# Nanobody variants against an HPt domain-containing protein

A glutamate on one helix of the target, an HPt domain-containing protein, sits in mixed company: the starting nanobody places two aromatic rings and two acidic side chains around it. A target lysine lies nearby.

Target sequence: MSDEFIKIATEEINEEIQAISTILKSCKDNDDVYQNSKDLQSHTHKIKGLAPMMGQEGLGAICSTLDAILKQINDGKKVEGIFDILFEALPHMENSMSQSNYDMNGISDKITNFSSNLK

Starting nanobody: EVQLVESGGGLVQPGGSLTLSCAASGSTSSIFAWAWYRQAPGKKRELVAEIYRSGYILYMDSVKGRFTISRDNAKNSVYLQMNSLRAEDTAVYYCAADDVTLGVGGNEHWGQGTLVTVSS

Backbone model:
């Protein structure tokens, strides 16, 4: 993989994470997430596609799960705990891009458990 | 700074019950989530249960229906009621608290751990 591709993809992923951060800072609860779910889903969708190509398998996996949940919210589903999970995930997403070999297993396990609790 | 102290560990037979307690000292106003983790010998530390400031609760699949996490704000305490204990629940159990003021995910404050042994 070329160094230029890596640089461009890294910049794009960081821009998408920053966009998620900006939205979540304006949110206080699940209702605010529901109001912003289309924009949030667009960002998780892009990260889901780019992160695995960068070898960021953990980031890709959690965004794939979050993307699927946000699609359901776009369709009208109410999801208890969604603000809590997104708020907790955000710093891990940021750290995965800024720290070499950042361990995503802890947050990945939490998001997997969260998804399995949905009805 | 928040200090966490676990208690209630011990030796118990399979099928038995045990209650773990985690007492916090210091200000807890910035804590957005409280969690119990466990670490069995030779294994990675794993999340058992988490309770968020909102009241939302998350369990790992293997403990659902057997374990209950709860919080008592007046006592600055978090509890883990463990029922129907199995040998695979043997581990050191840690209390943890996530502090929102640092903006960093994961658990920022950790207790020293309490040993739970499930054996005949």
């Amino acid at each position: 993989m070329s160094d230029e591709f890596i640089k461009i993809a890294t910049e794009e992923i960081n821009e998408e994470i920053q966009a998620i951060s900006t939205i979540l800072k304006s949110c206080k609860d699940n209702d605010d997430v529901y109001q912003n779910s289309k924009d949030l889903q667009s960002h998780t969708h892009k990260i889901k596609g780019l992160a695995p190509m960068m070898g960021q398998e953990g980031l890709g996996a959690i965004c794939s799960t979050l993307d699927a949940i946000l699609k359901q919210i776009n369709d009208g589903k109410k999801v208890e705990g969604i603000f809590d999970i997104l708020f907790e995930a955000l710093p891990h997403m940021e750290n995965s891009m800024s720290q070499s070999n950042y361990d995503m297993n802890g947050i990945s396990d939490k998001i997997t458990n969260f998804s399995s609790n949905l009805k | 700074e928040v200090q966490l102290v676990e208690s209630g560990g011990g030796l118990v037979q399979p099928g038995g019950s045990l209650t773990l307690s985690c007492a916090a000292s210091g200000s807890t106003s910035s804590i957005f989530a409280w969690a119990w983790y466990r670490q069995a010998p030779g294994k990675k530390r794993e999340l058992v249960a988490e309770i968020y400031r909102s009241g939302y609760i998350l369990y790992m699949d293997s403990v659902k229906g057997r374990f209950t996490i709860s919080r008592d704000n007046a006592k600055n305490s978090v509890y883990l009621q463990m029922n129907s204990l199995r040998a695979e629940d043997t581990a050191v159990y840690y209390c943890a608290a996530d502090d929102v003021t640092l903006g960093v995910g994961g658990n920022e404050h950790w207790g020293q751990g309490t040993l739970v042994t499930v054996s005949s």

All structures and binding effects described here come from a structure prediction model, and none from a laboratory test. Numbering is sequential along each chain and follows no antibody scheme. Each mutant is built from, and compared with, the incumbent, the best design so far.

## 1. Y52I

Binder Tyr52, in CDR2, rests against target Asp84 and Glu88 and hydrogen-bonds to Glu88, the glutamate introduced above. If the binder undergoes Y52I, its complex is predicted to form far less readily, and the start remains the incumbent. The mutant cannot be placed reliably on the target, plausibly because isoleucine lacks both the ring and the hydroxyl.

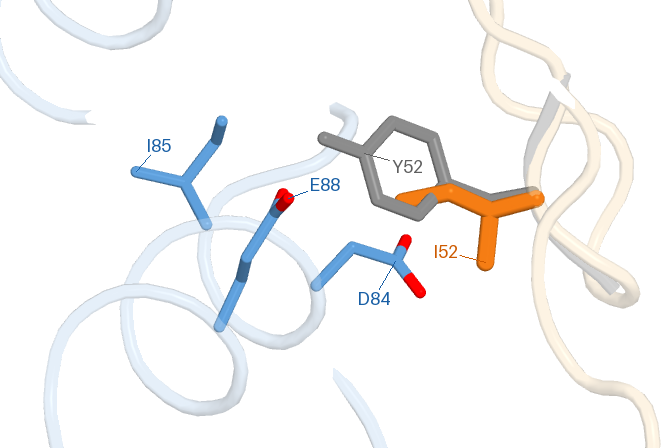
Y52I is overlaid on the earlier pose, with the old side chain gray, the new one orange, and target Asp84, Ile85 and Glu88 blue. Dashes in these pictures mark polar contacts in a single prediction; some don't hold up in repeat predictions, and the text doesn't count them.

## 2. Y56R

Binder Tyr56, also in CDR2, lies against target Glu80, Gly81 and Phe114. The Y56R mutant shows no real gain or loss in predicted binding and is set aside. Arg56 meets target Ala61 in a different pose, so the tie does not show that arginine can do the tyrosine's job at the original site.

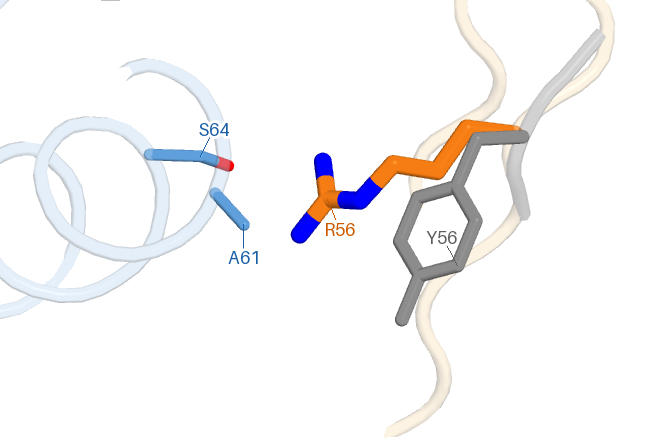
Y56R appears beside target Ala61 and Ser64, with the old binder laid onto the new pose.

## 3. F32L

In CDR1, binder Phe32 contacts target Phe87 and Glu88. Provided F32L is present, the binder's hold is expected to loosen, so Phe32 stays. The model settles on no dependable pose. Leucine is still hydrophobic, which suggests that a broad, flat ring is what suits Phe87.

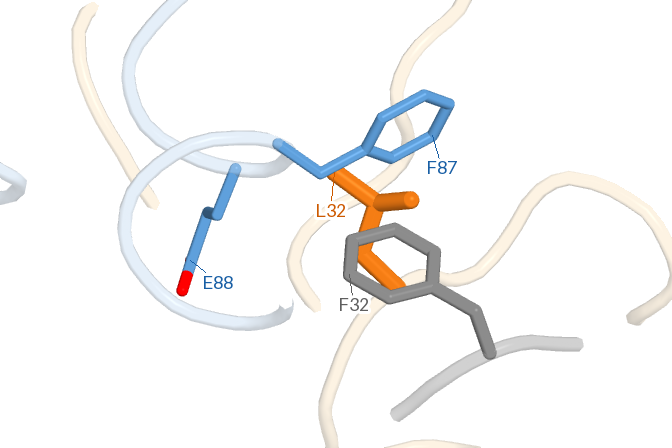
F32L is shown with target Phe87 and Glu88.

## 4. F32K+S54R

Binder Phe32 touches target Phe87 and Glu88, while Ser54 in CDR2 hydrogen-bonds to target Asp84. With F32K+S54R, the nanobody is predicted to bind far less readily, and neither substitution is kept. Its placement is uncertain. Positive charges near an acidic surface apparently fail to replace a ring contact and a hydrogen bond, though each substitution's share is unknown.

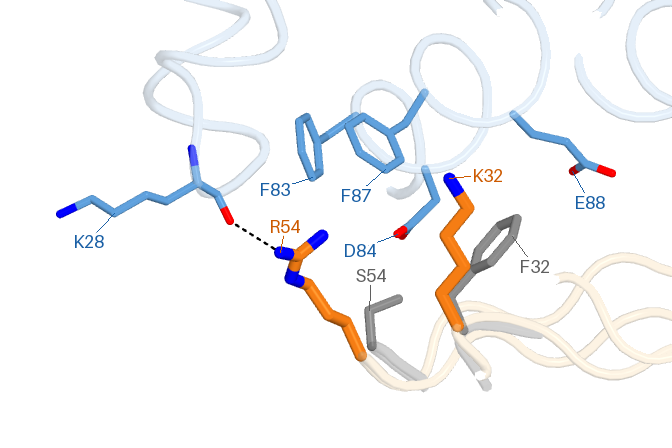
F32K+S54R is shown with target Lys28, Phe83, Asp84, Phe87 and Glu88.

## 5. E50Y+G106T

Binder Glu50, in CDR2, forms a salt bridge with target Lys110 while lying near the like charge of Glu88. Gly106 in CDR3 has no consistent partner. Given E50Y+G106T, the mutant is expected to fall far short of the incumbent. No trustworthy pose emerges. Losing the salt bridge is a likely cause, but threonine could also restrict a loop that glycine leaves flexible.

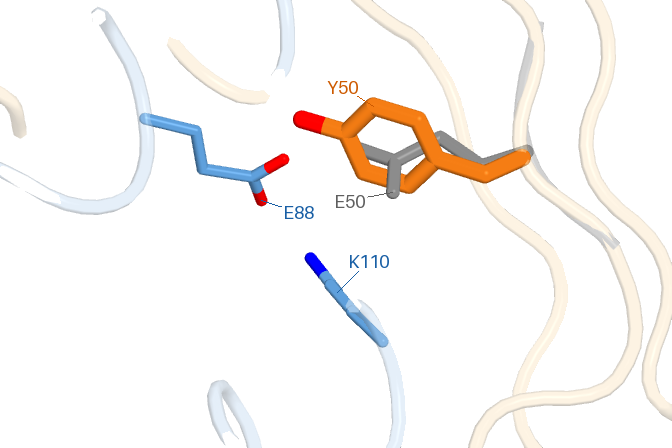
E50Y is overlaid on the earlier pose beside target Glu88 and Lys110.

## 6. Y56D

Binder Tyr56 spans the target's loop residues Glu80 and Gly81 and its helical Phe114. The Y56D mutant is dropped, with far worse predicted binding and no well-defined complex. Aspartate probably offers too little surface and brings negative charge near target Glu80 and Asp84, two problems that the long, positive arginine avoids.

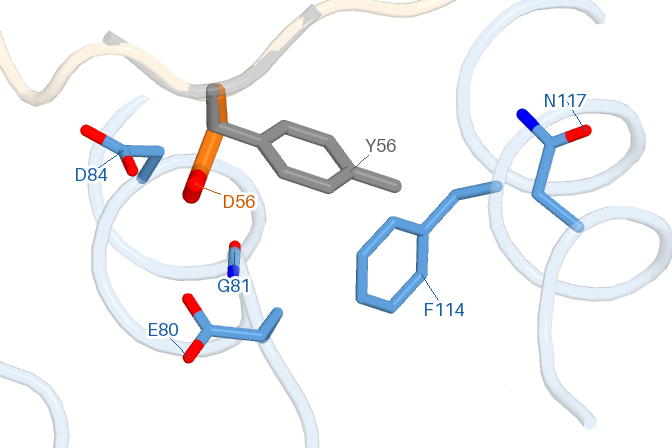
Y56D is overlaid on the earlier pose among target Glu80, Gly81, Asp84, Phe114 and Asn117.

## 7. F32K+Y52I

Between them, binder Phe32 and Tyr52 cover target Asp84, Phe87 and Glu88. With F32K+Y52I present, the modelled hold loosens greatly, and the incumbent stands. The pose is too uncertain to read contacts from. Y52I alone already causes a large loss, so this result says little about Lys32.

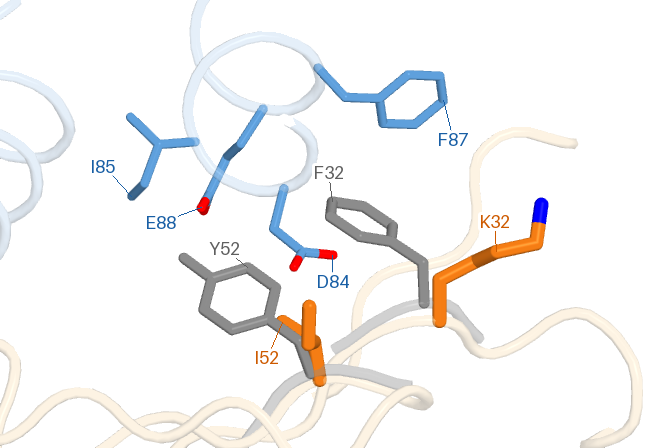
F32K+Y52I is overlaid on the earlier pose with target Asp84, Ile85, Phe87 and Glu88.

## 8. E108Y

Binder Glu108, in CDR3, makes no lasting contact with the target. Carrying E108Y, the nanobody is predicted to bind more readily and becomes the incumbent. Tyr108 hydrogen-bonds to target Glu88 and Lys110, while binder Phe32 loses its contact with Glu88. The gain likely comes from exchanging a negative charge for a hydroxyl that can both donate and accept hydrogen bonds.

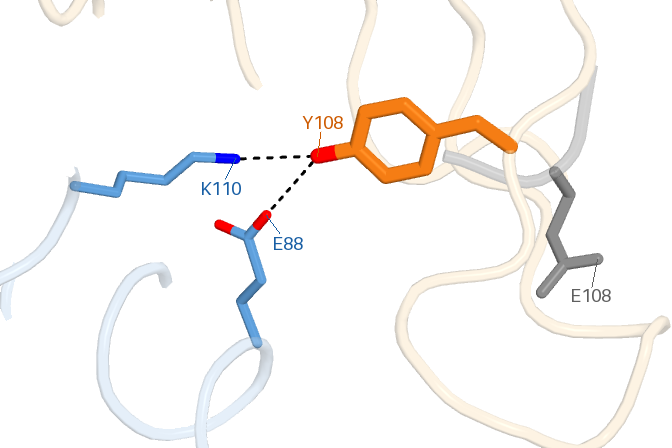
E108Y is shown with target Glu88 and Lys110.

## 9. Y59F

Binder Tyr59, in CDR2, only grazes target Asn113 and Asn117. Given Y59F, the mutant is expected to roughly equal the incumbent and is not carried forward. Phe59 brushes the same pair, and binder Met60 loses its contact with Asn113. The hydroxyl seems to matter little at this edge of the interface.

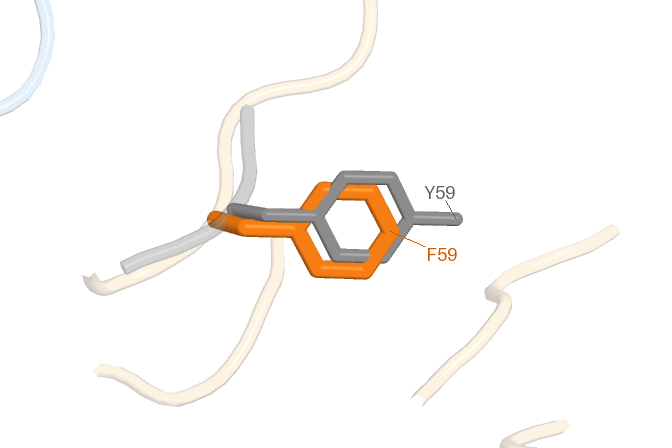
Y59F is shown with no target residue close enough to draw.

## 10. E50K

Binder Glu50 pairs with target Lys110, close to target Glu88. If the binder undergoes E50K, the complex is predicted to form far less readily, so Glu50 stays. No reliable arrangement is found. Although lysine might complement Glu88, it would face a like charge in Lys110, suggesting that the salt bridge outweighs the repulsion between the glutamates.

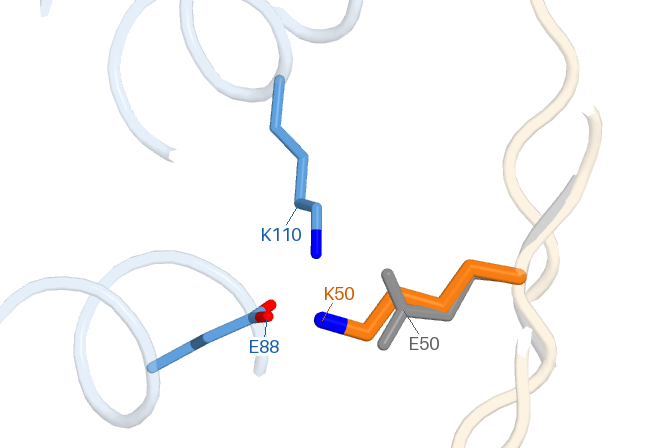
E50K is overlaid on the earlier pose beside target Glu88 and Lys110.

## 11. D98L

Binder Asp98, in CDR3, holds its negative charge near target Glu88. The D98L mutant is a keeper: it binds better in the model and becomes the incumbent. Leu98 nestles against Glu88, and binder Val104 gains a contact with target Asn95. Unlike Glu50, Asp98 has no salt bridge to the target to offset its repulsion, so replacing it probably costs little while adding nonpolar contact.

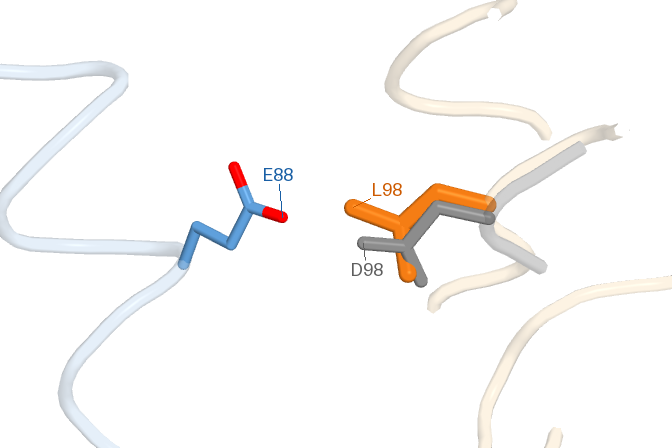
D98L is shown with target Glu88.

## 12. Y52L

Binder Tyr52 lies across target Asp84 and Glu88, hydrogen-bonded to the latter. Provided Y52L is present, the hold is expected to loosen sharply, and the mutant is dropped. It has no convincing pose. Two differently branched aliphatic residues now fare alike, pointing to a need for tyrosine's ring, its hydroxyl or both.

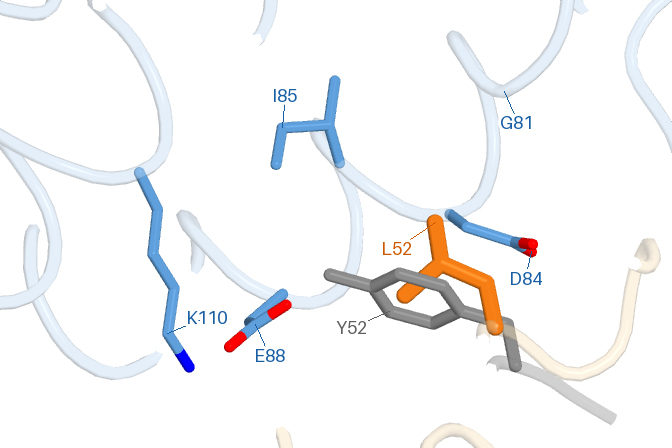
Y52L is shown with target Gly81, Asp84, Ile85, Glu88 and Lys110.

## 13. W34M

Binder Trp34, in CDR1, has no regular contact with the target. With W34M, the nanobody is predicted to bind about as before, and the incumbent stands. Met34 likewise finds no partner, which probably explains the indifference.

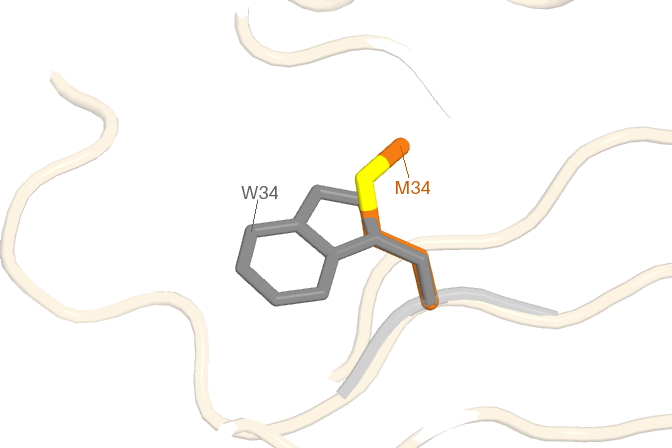
W34M is shown with no target residue near enough to include.

## 14. E50S+L58P

Binder Glu50 bridges to target Lys110 near Glu88, and Leu58 in CDR2 leans on target Lys110 and Phe114. Given E50S+L58P, the mutant is expected to fall short of the incumbent and is discarded. Ser50 scarcely reaches Lys110, and Pro58 keeps no stable contact. Both substitutions take partners from the same lysine, and either could account for the loss.

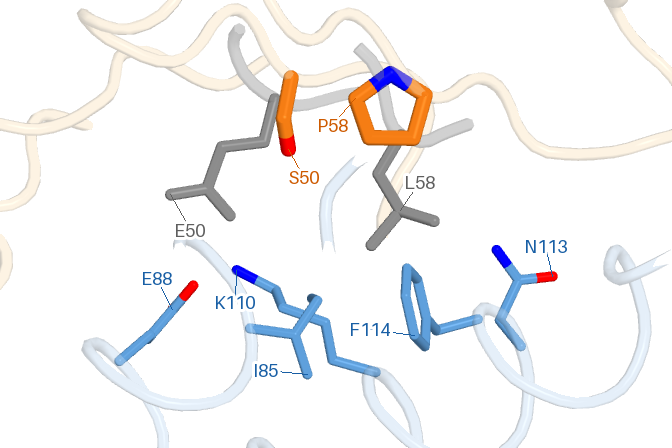
E50S+L58P is shown with target Ile85, Glu88, Lys110, Asn113 and Phe114.

## 15. F32L+Y59F

In the incumbent, binder Phe32 touches target Phe83, Asp84 and Phe87, and binder Tyr59 skims target Asn113. The F32L+Y59F mutant is dropped for worse predicted binding. Leu32 retains only Phe87, while the backbone of Phe59 hydrogen-bonds to target Asn117. The earlier single substitutions point to the smaller footprint of Leu32 as the likelier cause.

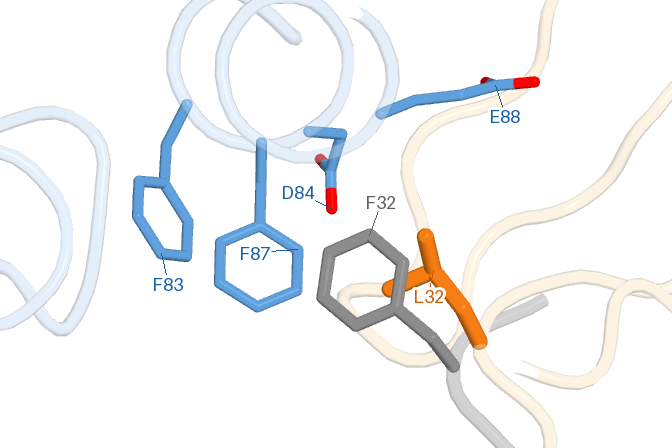
F32L is shown with target Phe83, Asp84, Phe87 and Glu88.

## 16. V104I+G106I

In CDR3, binder Val104 contacts target Pro91 and Asn95, while Gly106 has no settled partner. If the binder undergoes V104I+G106I, the complex is predicted to form more readily, and this mutant becomes the incumbent.

Ile104 has no persistent contact, but Ile106 sits against target Pro91 and His92. Binder Val100 now reaches Pro91, binder Leu102 meets target Leu24 and Lys25, and binder Tyr108 loses its hydrogen bond to Lys110. The loop appears to rearrange and lay more nonpolar surface on the target, an effect that cannot be assigned to either substitution alone.

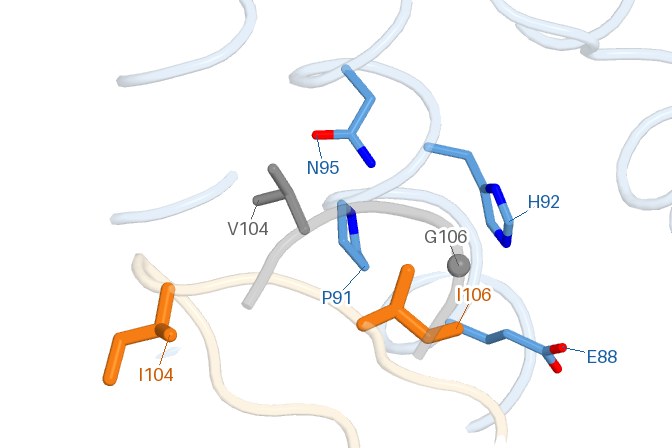
V104I+G106I appears with target Glu88, Pro91, His92 and Asn95, with the old binder laid onto the new pose.

## The resulting design

The best design carries D98L+V104I+G106I+E108Y. It is predicted to bind far better than the start, with a confidently modelled interface.

Final sequence: EVQLVESGGGLVQPGGSLTLSCAASGSTSSIFAWAWYRQAPGKKRELVAEIYRSGYILYMDSVKGRFTISRDNAKNSVYLQMNSLRAEDTAVYYCAALDVTLGIGINYHWGQGTLVTVSS

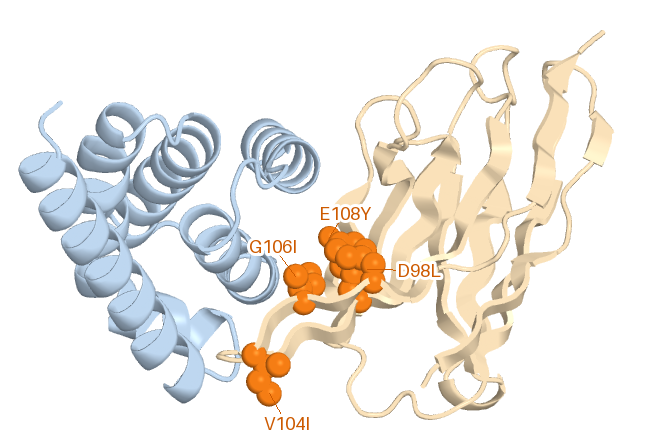
The whole final complex shows the target in pale blue and the binder in pale orange, with side chains that differ from the start as orange spheres.

## What this target wants from a binder

The predictions favor aromatic residues along the target helix bearing Asp84, Phe87 and Glu88: binder Phe32 against Phe87, and binder Tyr52 hydrogen-bonded to Glu88. Beside them, the small polar Ser54 bonds to Asp84, and Tyr56 covers target Glu80, Gly81 and Phe114. Target Lys110 is best served by an acid at binder position 50, flanked by nonpolar Leu47 and Leu58. Framework residues Met60, Asp61 and Lys64 complete the edge at target Asn113 and Asn117.

In CDR3, the predictions favor hydrophobic side chains, with Val100, Leu102 and Ile106 spread over target Leu24, Lys25, Phe87, Leu90, Pro91 and His92. They also favor leucine and tyrosine over acids at binder positions 98 and 108. Neither is among the final design's main contacts, so their lasting benefit may be reduced negative charge near Glu88.

The changes to avoid, by these predictions, are aliphatic replacements at binder positions 32 and 52, an acid at 56, and charge reversal at 50. An acidic side chain near Glu88 seems worth keeping when it has a positive partner, as Glu50 has in target Lys110.